This site on plastocyanin from Tetradesmus obliquus posed a mixed chemical problem. Aspartates and glutamates, which are costly to strip of water, lay beside a stretch rich in glycine and alanine that offered little except backbone.

Target sequence: ANVKLGADSGALVFEPATVTIKAGDSVTWTNNAGFPHNIVFDEDAVPAGVNADALSHDDYLNAPGESYTAKFDTAGEYGYFCEPHQGAGMVGKVIVQ

Starting antibody Fv: VH: QVQLQESGPGLVKPSETLSLTCTVSGFSSKRFGFHWVRQAPGKGLEWLGVIFSSGLTFYNTPFTSRLTISVDTSKNQFSLKLSSVTAADTAVYYCARFKMEEGFHWGQGTLVTVSS VL: EIVLTQSPDFQSVTPKEKVTITCRASQSVGDNLHWYQQKPDQSPKLLIKHATELDSGIPSRFSGSGSGTDFTLTINSLEAEDAATYYCQQLRELPPTFGQGTKLEIK

Predicted complex (target, then binder):
């Protein structure tokens, strides 16, 4: 699955905000607009036993087209957000079936 | 229920480094940012920078060469260092926590005077 | 950087009057506009979050309105304790910015 960091319009969102994948699949986030961005998973918003810090990309993505890919093996819901754009409500979800 | 308390020297000599600590109690959320804001006497609020729970920082442009914000999660503390201070850096310094659902929660502020 | 411009800079007001303070953003901030009250020698106190939402414990005489670029703080039936400086603030993007402030004094 592919997620844009910032919409083509410049809106500070993950696009799409929610993606659904199967266990074992990956999600790739690509820096599109309004950077810098990061991708932080909240340990309270991931399935039990999942290491949220290991899935997170804490460092900024600053360059156009820069990307991060994570693999999701455990079924459940994974909430994440962009730290510099928390004020704009830049939040997302991965649903793993 | 979140409480923030600034601490550090109230007087700093010109050209030295201003160093402050903010002690935070009553929080457990990872969805936060710890900010430093200052207010020179009789002036408005000036934002300095932020550190997030990830350790990532963002500094306001005028301060990028002089400002360091850091966190010690074992002590629930975050700190500010501002190097090469002048009289223009005299201000009340506030630490503040931002959480999207709650907005800014401010400390009480501490006056730092830069004087010989 | 998003610039916030408040109006007026200063107003001398009589108790029980309605007071209106405006804040204009240089570009849209959606509803990510917050209002603070600051009394002398005190830290800012949150009044209104997300343009219209009254913070817990704030008297109902305070209200906020607007979205996008134009915002208003209203005090219905001003009380003497409302003498303070009021700031608008955005955190839609970094760096967060504050309006220059509006000082209210009681006649």

Every structure and outcome here reflects a computed view of the interface, not a laboratory measurement. Binder residues carry H: (heavy) or L: (light) and are numbered sequentially along each chain; target residues have no prefix.

## Mutant 1

This mutant had arginine in place of H:Lys30, threonine in place of L:Leu91 and tyrosine in place of L:Arg92. The lysine had formed a salt bridge with Asp53. Both light-chain residues had grazed Gly87 and Ala88, and L:Arg92 also Leu12 and His85.

Predicted affinity turned out higher, and this became the working design. H:Arg30 bridged both Asp53 and Asp58, L:Thr91 hydrogen-bonded to the Gly87 backbone, and L:Tyr92 lay against Leu12 and Ala88. Broader charge pairing or better packing could have contributed.

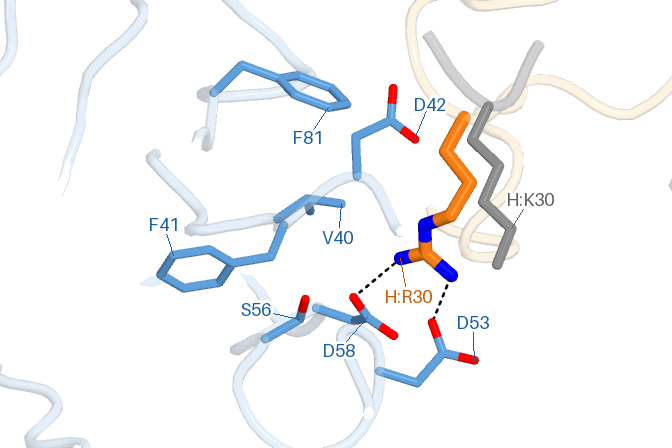
Arginine (orange) in place of H:Lys30 (gray), with target residues including Asp53 and Asp58 in blue. Dashes in these pictures mark polar contacts in a single prediction; a bond that most other predictions lack is treated as absent in the text.

## Mutant 2

Leucine returned in place of L:Thr91, which had bonded to the Gly87 backbone. The mutant was predicted to bind on par with the working design, so threonine stayed. Leucine merely brushed Gly87 and Ala88, suggesting that the earlier gain owed more to one or both of the other edits.

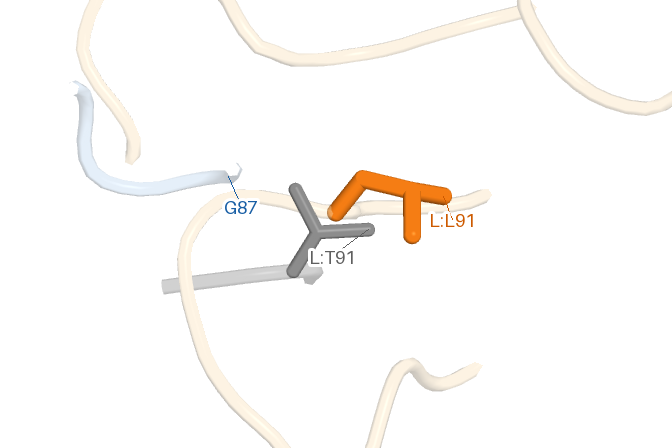
Leucine in place of L:Thr91, beside target Gly87.

## Mutant 3

Lysine went in place of H:Arg30, proline in place of H:Phe32 and asparagine in place of H:Phe98. The old residues had, respectively, paired with Asp53 and Asp58, made a backbone hydrogen bond to Gln86, and rested against Gln86 and Gly87.

With these edits the predicted complex was far weaker, and they were dropped. No reliable pose emerged, so contacts could not explain the loss. Proline may have distorted the first heavy-chain loop, but it was not tested alone.

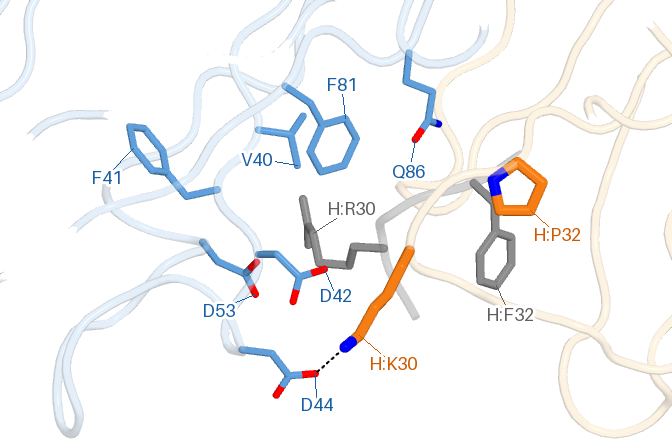
Lysine in place of H:Arg30 and proline in place of H:Phe32, with target Asp53, Phe81 and Gln86.

## Mutant 4

Valine was tried in place of H:Arg30, the partner of Asp53 and Asp58. In the prediction, this form probably performed worse than the working design, and it was set aside. Valine lay against Glu43 and Asp44 and made neither salt bridge; a short nonpolar group seemed a poor match for these carboxylates.

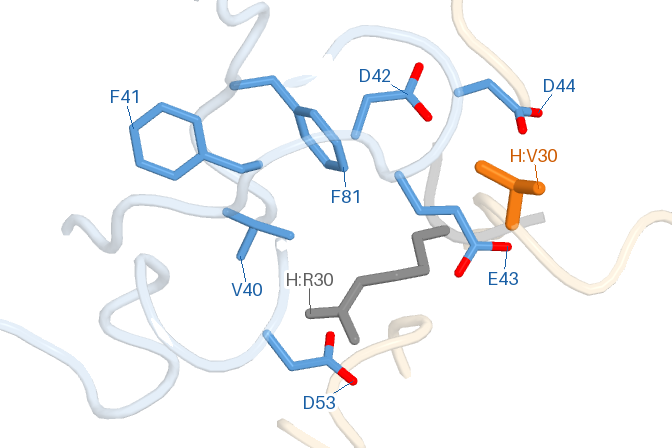
Valine in place of H:Arg30, with target Glu43, Asp44 and Asp53.

## Mutant 5

Asparagine went in place of H:Leu56, which had leaned on Tyr60. The antibody became a tighter predicted binder, and the edit was kept. H:Asn56 still touched Tyr60 and added hydrogen bonds to Glu83 and the Asp58 backbone. Its amide apparently satisfied polar groups that leucine could not.

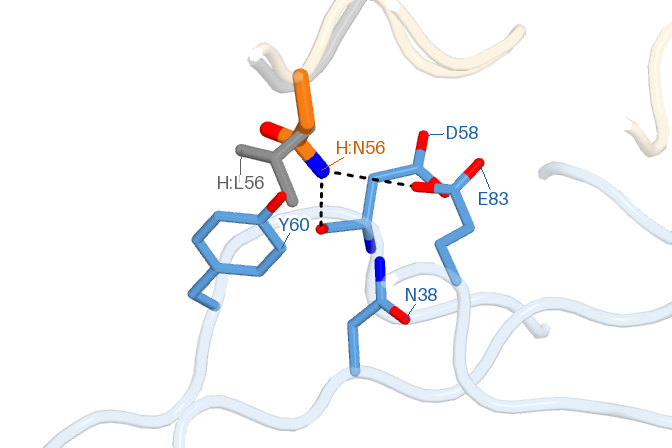
Asparagine in place of H:Leu56, with target Asp58, Tyr60 and Glu83.

## Mutant 6

Tyrosine stood in place of H:Phe32, which by then only skimmed Gln86. The variant was computed to be about as good a binder as the working design and was not adopted. Tyrosine touched Gln86 just as lightly, its hydroxyl seemingly finding no partner.

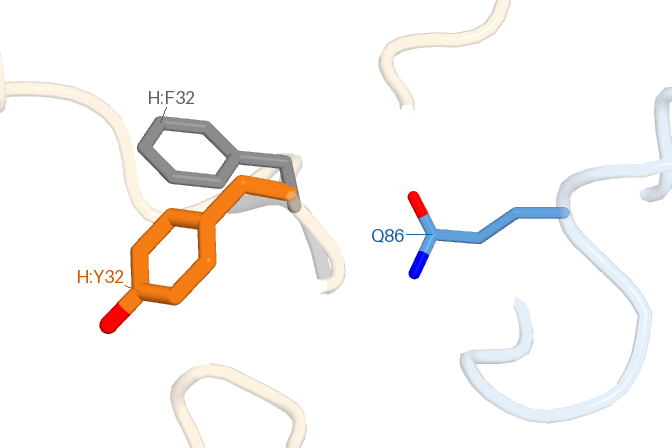
Tyrosine in place of H:Phe32, beside target Gln86.

## Mutant 7

Asparagine in place of H:Phe98, whose ring had covered Gln86 and Gly87, was now tested alone. Predicted affinity was essentially unchanged, and phenylalanine remained. Asparagine made no lasting target contact, so the ring seemed dispensable. The collapse of mutant 3 therefore more likely arose from its other edits or their combination.

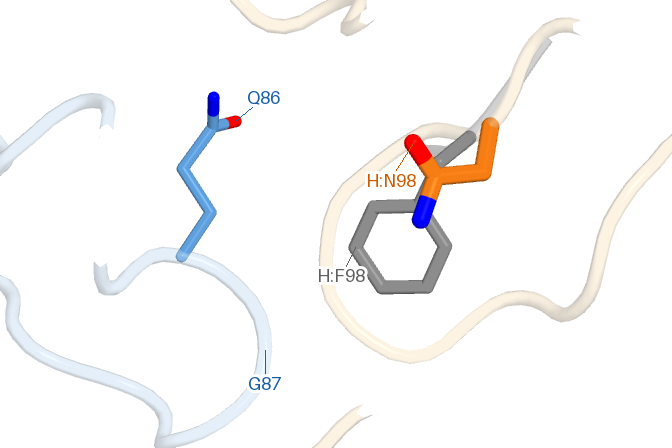
Asparagine in place of H:Phe98, with target Gln86 and Gly87.

## Mutant 8

Arginine went in place of H:Phe52, which had sat against Glu83 and Pro84. The mutant was expected to bind far more loosely than the working design and was discarded. It gave no trustworthy pose to inspect. Despite the nearby glutamate, this spot may have needed a flat ring more than a flexible positive charge.

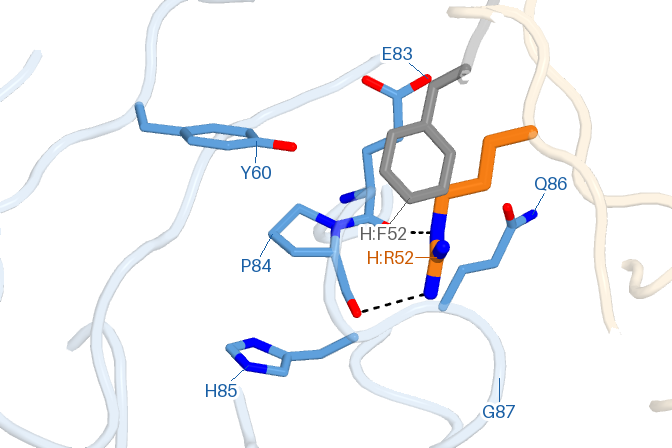
Arginine in place of H:Phe52, with target Tyr60, Glu83 and Pro84.

## Mutant 9

This mutant had glycine in place of H:Arg31, which had touched Asp42 and Phe81, and serine in place of L:Asn32, which had touched Ala88. The modelled complex was about as tight as before, and neither edit was carried forward.

Glycine hardly reached the target, while serine bonded to the Ala88 backbone. H:Ser28 gained a hydrogen bond to Glu43, and H:Arg30 gained others to Ser56 and the Phe41 backbone, perhaps offsetting the lost packing.

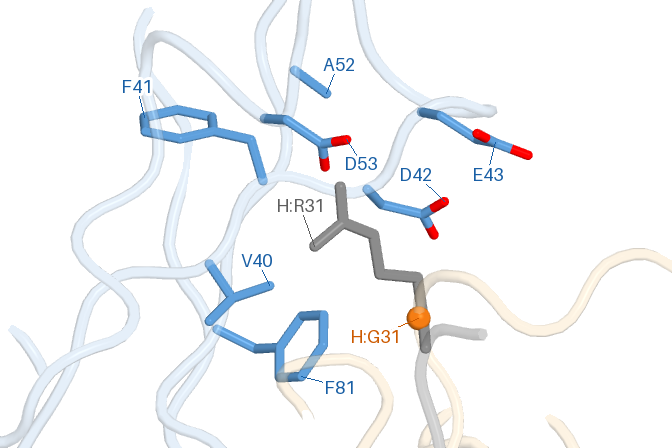
Glycine in place of H:Arg31, with target Asp42, Glu43 and Phe81.

## Mutant 10

Phenylalanine went in place of H:Met100, which had rested on Gly89. This form performed slightly better than the working design in the prediction and replaced it. The ring spread across Gly87, Ala88 and Gly89, plausibly because such small residues left their backbone open to a flat side chain.

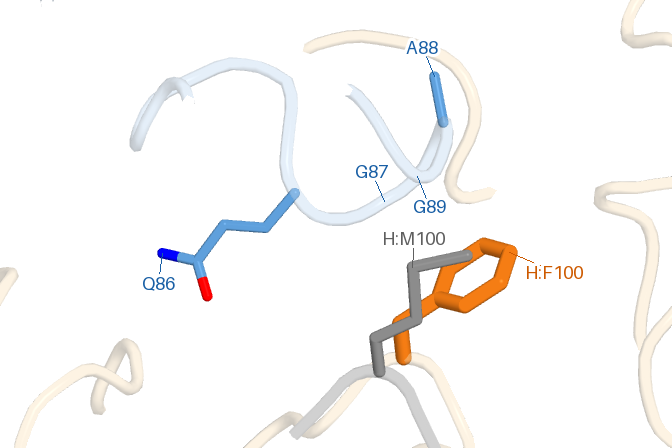
Phenylalanine in place of H:Met100, with target Gln86 through Gly89.

## Mutant 11

Glycine in place of H:Arg31 was paired with glutamine in place of H:Gly33. In the current model, the arginine had touched Val40, Asp42 and Phe81, bonded to the Phe41 backbone and formed salt bridges with Glu43 and Asp53. H:Gly33 had only grazed Gln86.

The antibody became a tighter predicted binder, and both edits were kept. H:Gln33 hydrogen-bonded to the Glu83 backbone, although H:Asn56 lost its bond to that residue. H:Gly31 made little contact, but H:Ser29 now bonded to Glu43. Glutamine's reach and a more pliable loop may both have helped; neither edit was isolated.

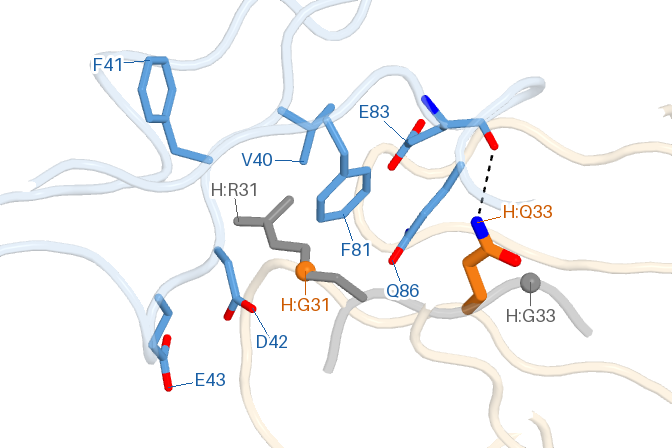
Glycine in place of H:Arg31 and glutamine in place of H:Gly33, with target Glu43, Phe81 and Glu83.

## Mutant 12

Arginine went in place of H:Ser53, which had lightly touched Val40 and Glu83. The variant was predicted to bind about as well as the working design, which stood. Arginine only brushed Glu83, so its charge apparently went unused.

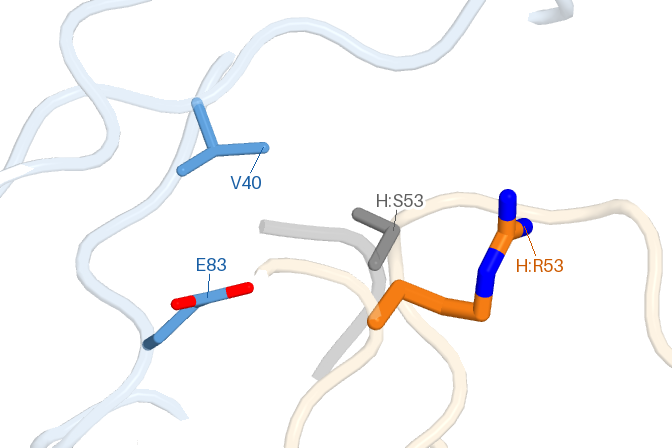
Arginine in place of H:Ser53, with target Val40 and Glu83.

## Mutant 13

Arginine in place of H:Ser53 came with lysine in place of L:Asp31. The serine had skimmed Val40 and Glu83, while the aspartate had made no steady contact. Computed affinity stayed about level, and neither edit was retained. Arginine again grazed Glu83 and lysine found no partner, suggesting that unpaired positive charge added little.

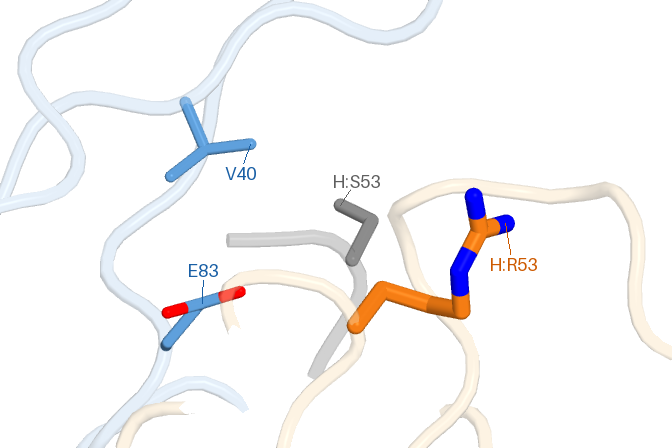
Arginine in place of H:Ser53, beside target Val40 and Glu83.

## Mutant 14

This mutant had glycine in place of H:Gln33, isoleucine in place of H:Phe58 and glutamate in place of L:Gly30. Only the glutamine had held a steady contact, its bond to the Glu83 backbone.

The predicted complex was weaker, and the edits were dropped. Isoleucine just reached Tyr60, and neither glycine nor glutamate engaged the target. Losing the glutamine's bond was a plausible cause, though the other edits could have contributed.

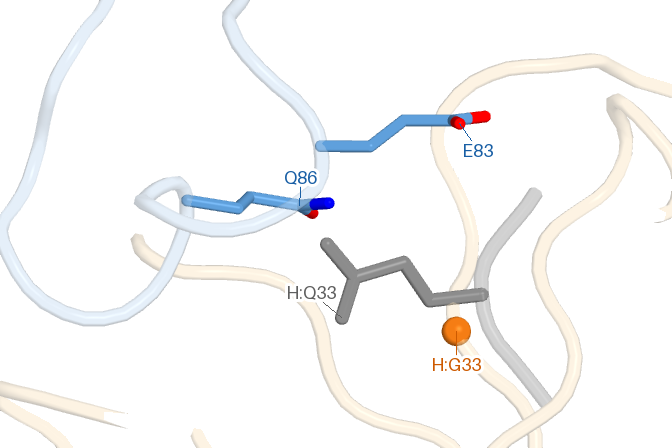
Glycine in place of H:Gln33, with target Glu83 and Gln86.

## The resulting design

Mutant 11 was the best overall, predicted to bind far better than the start, with moderate confidence in its interface. It carried H:Arg30, H:Gly31, H:Gln33, H:Asn56, H:Phe100, L:Thr91 and L:Tyr92.

Final sequence: VH: QVQLQESGPGLVKPSETLSLTCTVSGFSSRGFQFHWVRQAPGKGLEWLGVIFSSGNTFYNTPFTSRLTISVDTSKNQFSLKLSSVTAADTAVYYCARFKFEEGFHWGQGTLVTVSS VL: EIVLTQSPDFQSVTPKEKVTITCRASQSVGDNLHWYQQKPDQSPKLLIKHATELDSGIPSRFSGSGSGTDFTLTINSLEAEDAATYYCQQTYELPPTFGQGTKLEIK

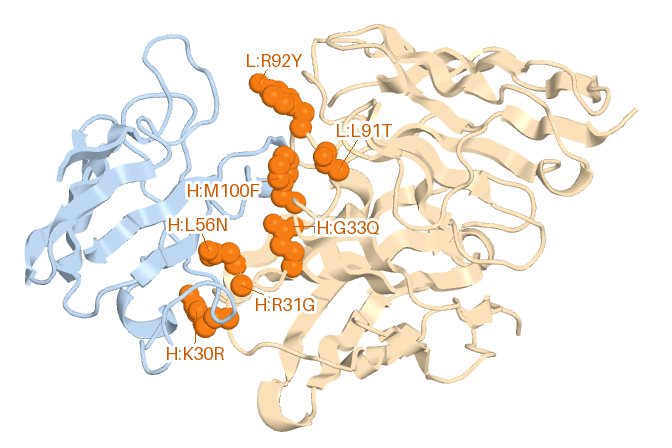
The final complex, with the target pale blue, the binder pale orange and side chains changed from the start as orange spheres.

## What the predictions favored

On the acidic side, the predictions favored well-placed polar partners: arginine at H:30 for Asp53 and Asp58, a small amide at H:56 for the Asp58 backbone, and probably glutamine at H:33 for the Glu83 backbone. Elsewhere they favored aromatic rings, at H:52 against Glu83, modestly at H:100 across Gln86 to Gly89, and possibly at L:92 against Leu12 and Ala88. Positions H:31, H:98 and L:91 appeared more forgiving.

They argued against arginine at H:52, probably valine at H:30 and, more tentatively, proline at H:32. Extra positive charge without a direct partner brought no predicted gain, even against this acidic surface.